A phenylalanine on a short loop between helices marks this site on a PaREP1 family protein from Sulfolobaceae. Nearby, a run of leucines and alanines forms a nonpolar surface bordered by charged side chains. The starting design, a 63-residue minibinder, lay against it with two helices joined by a loop.

Target sequence: MERDLLSVNEDYIYARIAEALSDGLLAIELFKRGFSRNSAGKAFSAVKALLSALVIKYNDKLVEIAKDEEERKWIMSKAHIVTTHSMKTLSMYLEKIGISVDTAVNLALDLHEYQYNGFEPDFSPYGKKDEVKNDMIKVINQIIQIIRQNFEIKDEEILRLKEKLKDGLEKFSKMN

Starting binder sequence: MTEKELEKELKERKKVFKIIIENFKKEFGSGVNSEILSKIFDRQKKETVKDMKEQAKKDLKKQ

Computed backbone of the complex, before any changes:
């Protein structure tokens, strides 16, 4: 059997990058249609997919910085299954190996809160829709930059998704 | 917002979202990896509808 075990990880990374890019596109389209809370949810999902791809790509380096056996086992087997609660932890670990995702993670967590709480005064990080739109633009730009910096994309469909997202974000940022 | 108003808004939101996802499937469904992308769009559709329902439940609980 001459199958390349790296191709299994590459298929997983492909799927997670495709999800991140398409979730970004869905976020823009939902926001344009007036569904800003669901838009925020898709932006949050996009960051989770991107973190999952990063954890798989950099798994060996992340394992090397683990403090103990329990942390190493978690990184090897579970960390790519990203949850809301693990995002800050993953951000810290990725930072230790030189991969900056803190801005994307913090934006995603604020947008996640907006998804479920809207403009509730006691819980919302936002006071008005323009503030949500600004963070939406920032997080989608972060997704594009992190993909560019960490993944060599040769697949034609992923390139088409990426270019569509870049064009859509540019037009979205110029809308009132 | 009343329970009836939330149900009506949820139905309309799902309808609009289904149109968006079908347009994505038409635009990105012709490539070599179109089956993988189609499965991703189907998963995203299910996840988004679930999120819309959970959002509506939370909004009703606050009423």
């Amino acid at each position: 059997m001459e199958r390349d075990l790296l191709s299994v990880n590459e298929d997983y990374i492909y799927a997670r990058i495709a999800e991140a890019l398409s979730d970004g596109l869905l976020a823009i389209e939902l926001f344009k249609r007036g569904f800003s809370r669901n838009s925020a949810g898709k932006a949050f999902s996009a960051v989770k997919a991107l973190l999952s791809a990063l954890v798989i790509k950099y798994n060996d380096k992340l394992v090397e910085i683990a403090k103990d056996e329990e942390e190493r086992k978690w990184i090897m087997s579970k960390a790519h299954i990203v949850t809301t609660h693990s995002m800050k932890t993953l951000s810290m670990y990725l930072e230790k190996i030189g991969i900056s995702v803190d801005t994307a993670v913090n934006l995603a967590l604020d947008l996640h809160e907006y998804q479920y709480n809207g403009f509730e005064p006691d819980f919302s990080p936002y006071g008005k829709k323009d503030e949500v739109k600004n963070d939406m633009i920032k997080v989608i730009n972060q997704i594009i930059q992190i993909i560019r910096q960490n993944f060599e994309i040769k697949d034609e469909e992923i390139l088409r998704l990426k270019e569509k997202l870049k064009d859509g974000l540019e037009k979205f940022s110029k809308m009132n | 917002m009343t329970e009836k108003e939330l149900e009506k808004e949820l139905k309309e939101r799902k309808k609009v979202f289904k149109i968006i996802i079908e347009n994505f499937k038409k635009e990105f469904g012709s490539g070599v990896n179109s089956e993988i992308l189609s499965k991703i769009f189907d998963r995203q559709k299910k996840e988004t509808v679930k999120d819309m329902k959970e959002q509506a439940k939370k909004d009703l609980k606050k009423q």

Nothing here was measured: the structures were predicted, and the effect of each mutation was inferred from a computed assessment of the interface. Every mutation was made in the binder and compared with the current lead, at first the starting design.

## Variant 1: Lys58Ile

Lys58, late in the binder's second helix, hydrogen-bonded to the target's Asn117. With isoleucine there, computed binding was about unchanged, and the starting design remained the current lead. Ile58 rested against the target's Tyr116 instead, so a nonpolar contact may have made up for the lost polar one.

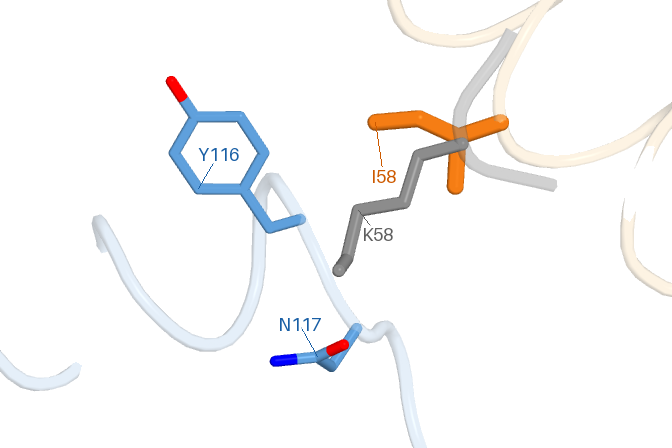
Close-up of Lys58Ile with target Tyr116 and Asn117, showing the old side chain in gray, the new one in orange and target residues in blue. In every panel, a dashed line is a polar contact in that particular model; the text goes by what most predictions agree on, which may be fewer bonds.

## Variant 2: Val32Lys

Val32, in the binder's loop, only grazed the target's Glu157. The lysine variant was a better predicted binder and became the current lead. Lys32 also just brushed Glu157, so the contacts did not explain the gain. A positive charge near this acidic patch, or a polar residue on an exposed loop, may have helped.

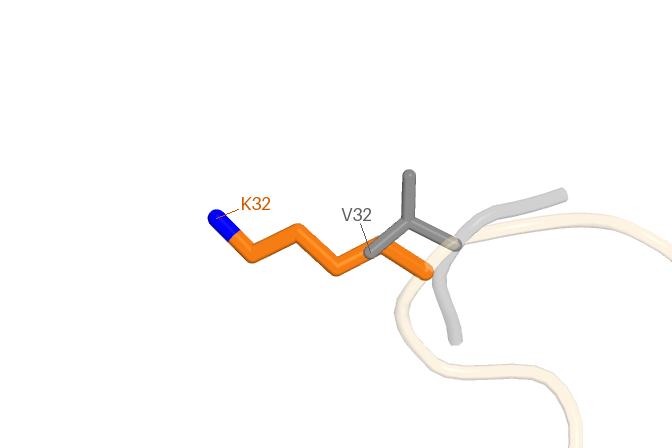
Close-up of Val32Lys, with no target residue near enough to be drawn.

## Variant 3: Asn33His

The binder's next loop residue, Asn33, lay against target Tyr14, hydrogen-bonded to it and to Asp155, and made a backbone hydrogen bond with Glu157. Histidine performed about equally in silico and was not kept. His33 retained all of this except the hydrogen bond to Tyr14, suggesting that this bond was dispensable.

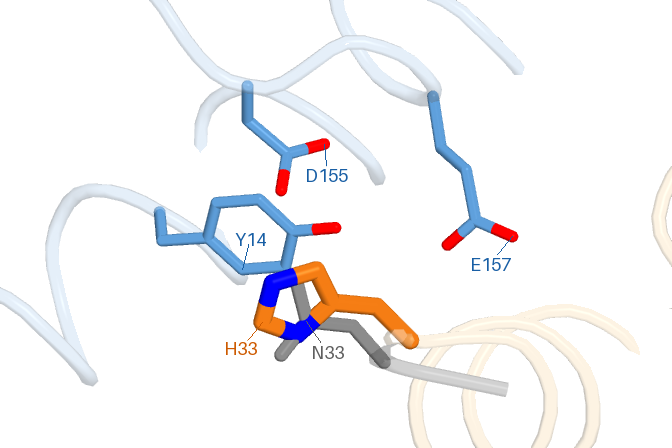
Close-up of Asn33His with target Tyr14, Asp155 and Glu157.

## Variant 4: Ile20Trp

Ile20, in the binder's first helix, sat against the target's Glu29 and Arg33, whose long side chains offer some nonpolar surface. With tryptophan, the modelled interface deteriorated sharply, and the mutation was dropped. Trp20 kept Glu29 and reached Ser22, Leu25 and Leu26 but left Arg33. Meanwhile binder Ile21 and Phe24 lost target Leu26, and binder Phe17 lost Leu30. The bulky ring probably displaced its neighbours from the leucines.

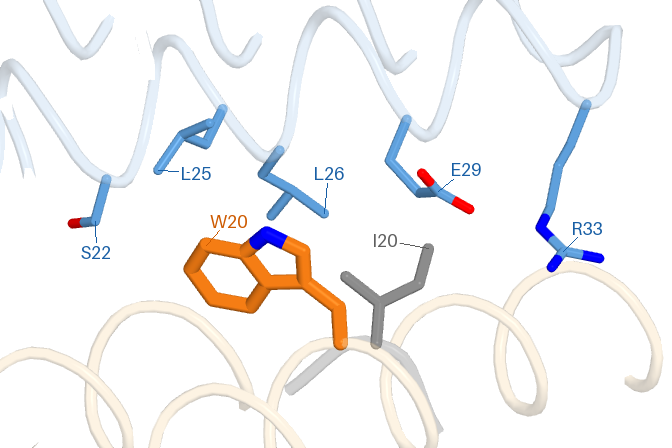
Close-up of Ile20Trp with target Ser22, Leu25, Leu26, Glu29 and Arg33.

## Variant 5: Arg13Leu

Earlier in the same helix, Arg13 leaned on the target's loop phenylalanine, Phe35, and hydrogen-bonded to its Asn38. The leucine variant was a poorer predicted binder and was set aside. Leu13 still touched Phe35 but could not supply the hydrogen bond. Binder Phe17, Ile20 and Ile21 also lost contacts, hinting that the arginine helped seat the helix.

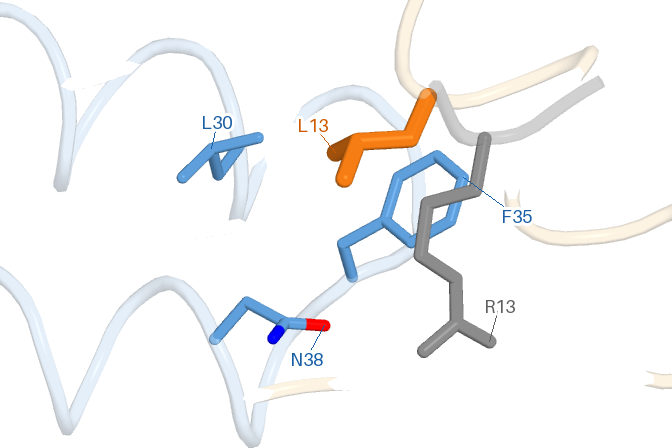
Close-up of Arg13Leu with target Leu30, Phe35 and Asn38.

## Variant 6: Thr48Glu

Thr48, midway along the binder's second helix, nestled against target Lys42 and hydrogen-bonded to it. Computed binding went down steeply with glutamate, and the current lead stood. Glu48 formed a salt bridge with Lys42 and a hydrogen bond with target Asn38, while binder Met52 lost its contact with Asn38. Attractive as the new pairings looked, the longer, charged side chain may have been costly to fit and to strip of water.

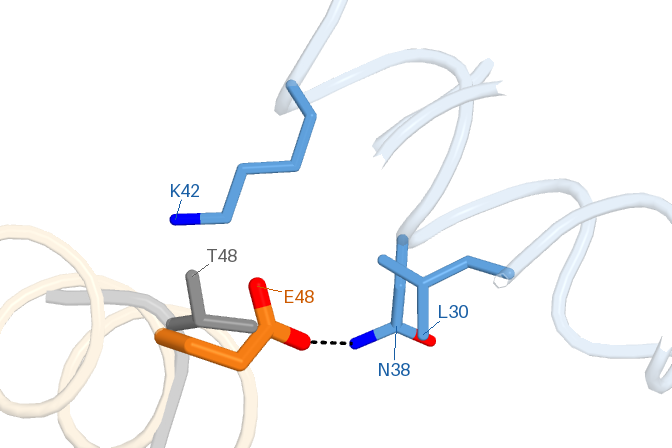
Close-up of Thr48Glu with target Leu30, Asn38 and Lys42.

## Variant 7: Phe28Tyr

At the end of the binder's first helix, Phe28 lay among the target's Arg160, Leu161 and Lys164. The tyrosine variant underperformed in silico and was discarded. Tyr28 kept Arg160 and Leu161 but lost Lys164. Its hydroxyl found no hydrogen-bond partner on the target and may have nudged the ring out of place.

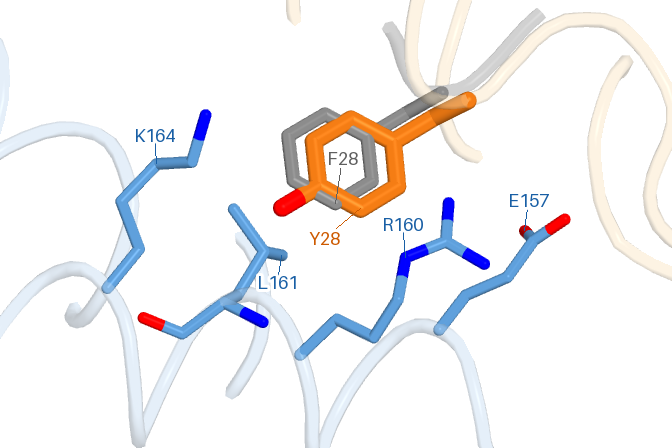
Close-up of Phe28Tyr with target Glu157, Arg160, Leu161 and Lys164.

## Variant 8: Arg13Asn

The binder's Arg13, with its contact to target Phe35 and hydrogen bond to Asn38, was next changed to asparagine. This variant was expected to be a much weaker binder and was not retained. Asn13 touched Phe35 but made no bond to Asn38. Polarity alone was apparently insufficient without arginine's reach.

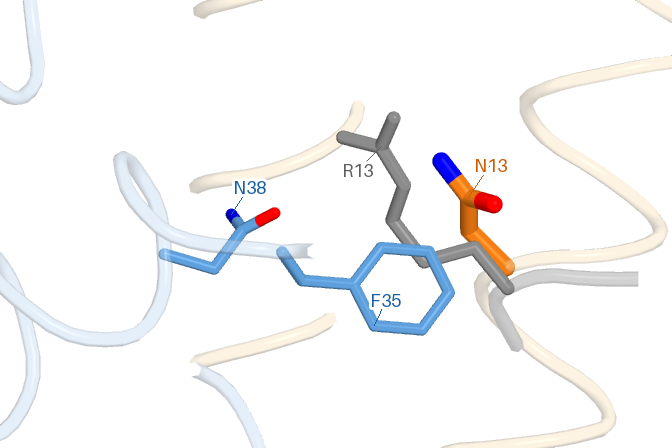
Close-up of Arg13Asn with target Phe35 and Asn38.

## Variant 9: Leu37Ile

Leu37, early in the binder's second helix, contacted the target's Glu157. With its isomer isoleucine, the modelled interface improved, and this variant became the current lead, carrying Val32Lys with it.

Ile37 touched target Leu161 as well as Glu157. Nearby, binder Phe41 gained Leu26, Phe24 gained Glu29, and Ile40 shifted from Ala15 to Ala18. Moving the side-chain branch seemingly tightened the nonpolar packing enough to outweigh the loss of hydrogen bonds from binder Gly31 to target Glu157 and from binder Asn33 to target Tyr14.

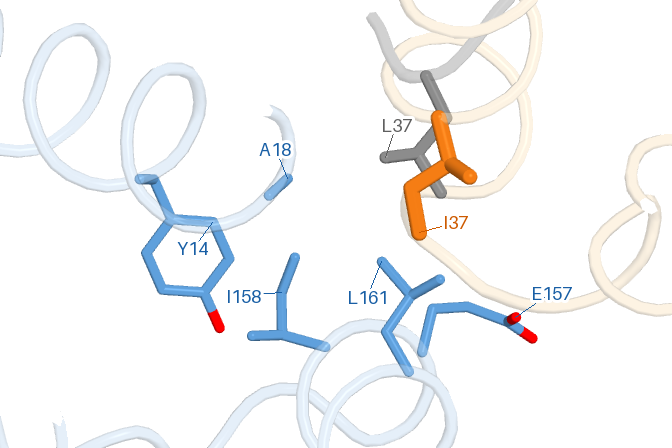
Close-up of Leu37Ile with target Tyr14, Ala18, Glu157, Ile158 and Leu161.

## Variant 10: Thr48Ile

Isoleucine replaced binder Thr48, whose hydroxyl hydrogen-bonded to target Lys42 as it packed against it. The result was a far poorer predicted binder, and it went no further. Ile48 still touched Lys42 but could not bond to it, and binder Arg13 lost its hydrogen bond to target Asn38. Since glutamate had also fared badly, the position seemed to need a side chain that was both small and polar.

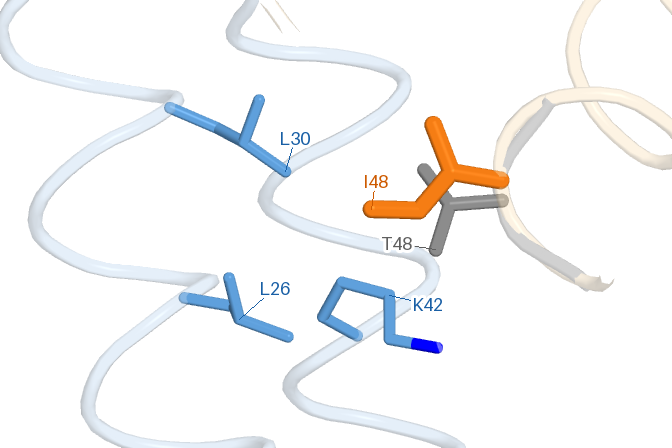
Close-up of Thr48Ile with target Leu26, Leu30 and Lys42.

## Variant 11: Ile20Thr

Binder Ile20, resting on target Glu29 and Arg33, was exchanged for threonine. Computed binding went down markedly, so isoleucine stayed. Thr20 reached only Glu29, and on the other helix, binder Gln44 lost hydrogen bonds to target Glu19 and Lys42. Threonine was probably too small and polar, as tryptophan had been too large. Both lost Arg33.

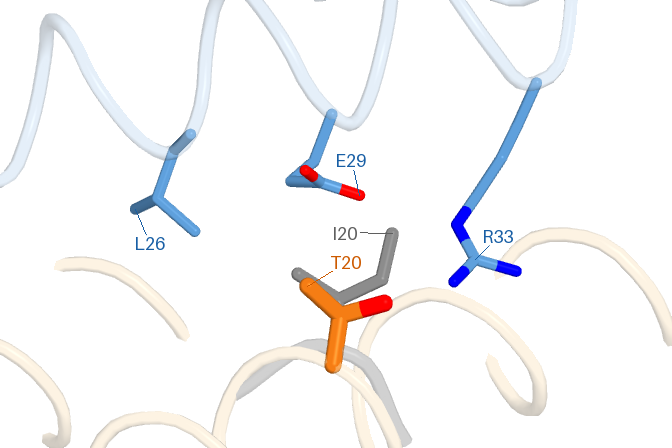
Close-up of Ile20Thr with target Leu26, Glu29 and Arg33.

## Variant 12: Glu27Asp

Glu27, near the end of the binder's first helix, lay along target Lys164 and formed a salt bridge with it. The aspartate variant was expected to be a weaker binder and was passed over. Asp27 kept the salt bridge and added a backbone hydrogen bond with target Arg160, but no longer packed against Lys164. Glutamate's extra methylene, which also suits a helix better, may have mattered alongside its charge.

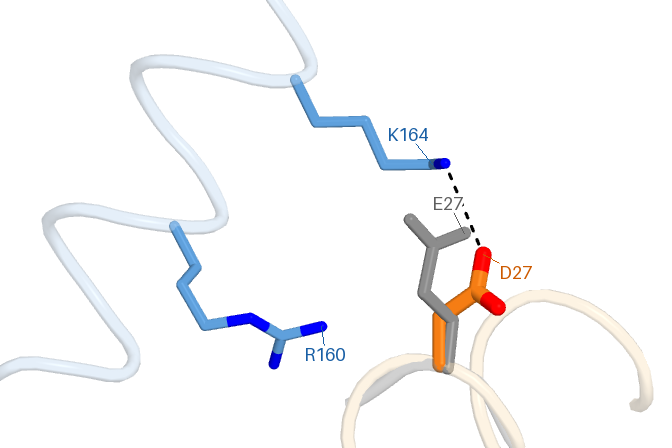
Close-up of Glu27Asp with target Arg160 and Lys164.

## Variant 13: Arg13Asn

Asparagine was tried again at binder position 13, now with Ile37 present and with Arg13 still engaging target Phe35 and Asn38. The variant underperformed badly in silico and was dropped. As before, Asn13 kept Phe35 without bonding to Asn38. The changes elsewhere mostly differed from the earlier attempt, which made the missing bond the likelier cause.

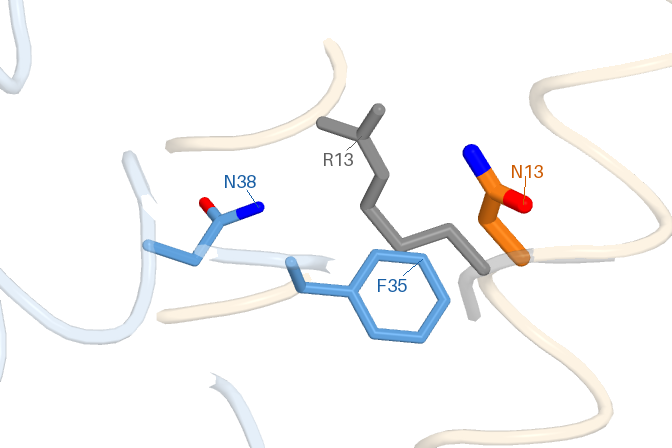
Close-up of Arg13Asn in the Ile37 background, with target Phe35 and Asn38.

## Variant 14: Phe41Leu

Phe41, in the binder's second helix, covered the target's Ser22 and Leu26. With leucine, the modelled interface deteriorated, and the current lead was unchanged. Leu41 scarcely reached either residue, and binder Ile37 lost target Leu161. Although still nonpolar, leucine probably left empty some of the space the ring had filled.

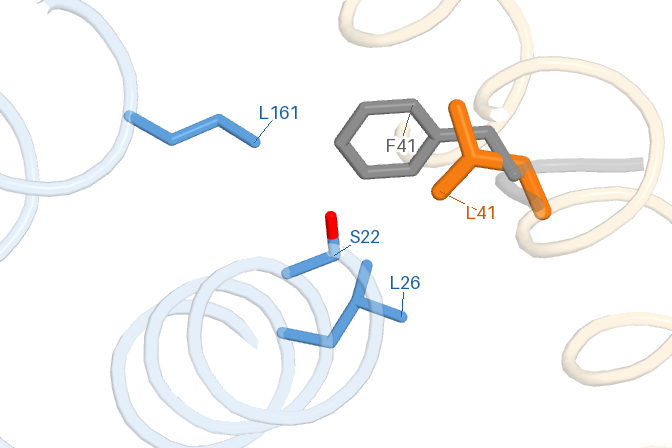
Close-up of Phe41Leu with target Ser22, Leu26 and Leu161.

## Variant 15: Asn33Gln

In the current lead, the binder's loop residue Asn33 touched target Asp155 and hydrogen-bonded to it. Glutamine made for a poorer predicted binder and was not adopted. Gln33 only skimmed Asp155 and Glu157, its extra length presumably misplacing the amide. Histidine had kept the Asp155 bond and been tolerated in an earlier lead, consistent with that bond being the useful one.

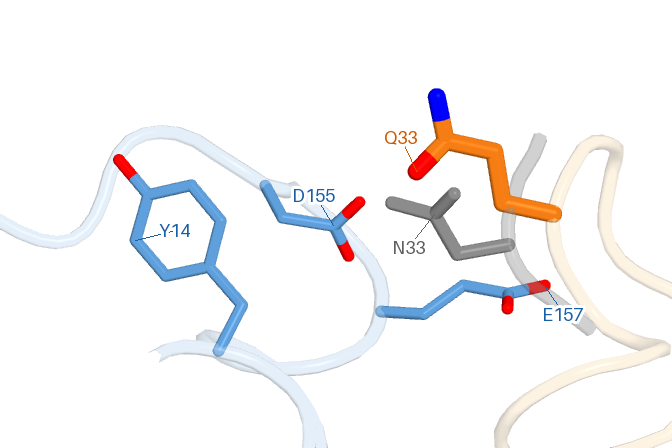
Close-up of Asn33Gln with target Tyr14, Asp155 and Glu157.

## Variant 16: Arg13Tyr

Tyrosine took the place of binder Arg13, the partner of target Phe35 and Asn38. Computed binding went down by a wide margin, and arginine was retained. Tyr13 spread over target Leu30, Phe35 and Asn38 without hydrogen-bonding to Asn38, and binder Met52 lost that residue. Every replacement at position 13 had kept Phe35 but lost this bond, so broader packing appeared to be no substitute for it.

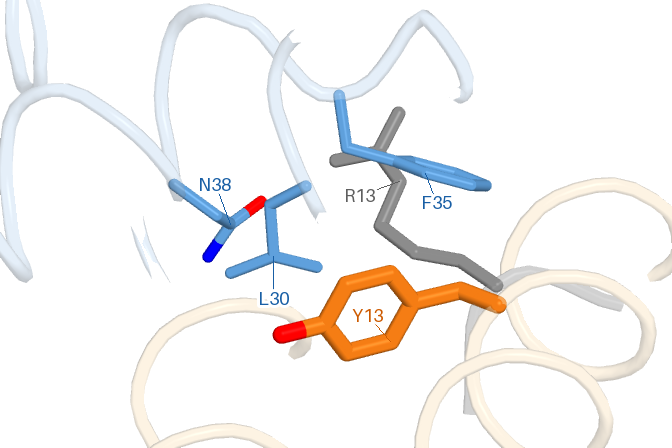
Close-up of Arg13Tyr with target Leu30, Phe35 and Asn38.

## What the predictions favored

The best design overall was variant 9, combining Val32Lys and Leu37Ile. It was a better predicted binder than the starting design, and its interface was modelled with confidence.

Final binder sequence: MTEKELEKELKERKKVFKIIIENFKKEFGSGKNSEIISKIFDRQKKETVKDMKEQAKKDLKKQ

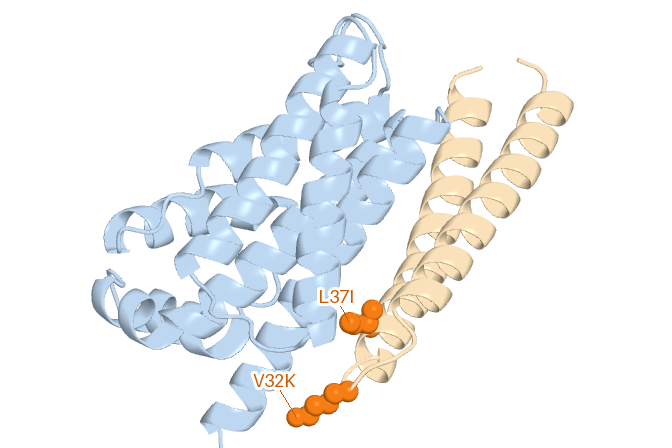
The whole final complex, with the target in pale blue, the binder in pale orange and the side chains that differ from the start as orange spheres.

The predictions favored closely fitted nonpolar side chains at the core. On the binder, that meant isoleucine at position 20 against target Glu29 and Arg33, phenylalanine at 28 and isoleucine at 37 around target Leu161, and phenylalanine at 41 over target Ser22 and Leu26. Binder Phe17, Ile21 and Phe24 also covered the target's leucines but were never varied.

Around that core, the models preferred polar side chains of the right length: arginine at binder position 13 for target Phe35 and Asn38, threonine at 48 for Lys42, glutamate at 27 for Lys164, and asparagine or histidine at 33 for Asp155. Lysine was preferred to valine at 32 for uncertain reasons, while 58 accepted lysine or isoleucine.

The predictions argued most strongly against replacing binder Arg13, enlarging Thr48, or making position 20 bulky or small and polar. They also disfavored an added hydroxyl at 28, a smaller side chain at 27 or 41, and glutamine at 33. A new salt bridge or a broader contact was not enough when it came at the expense of the surrounding fit.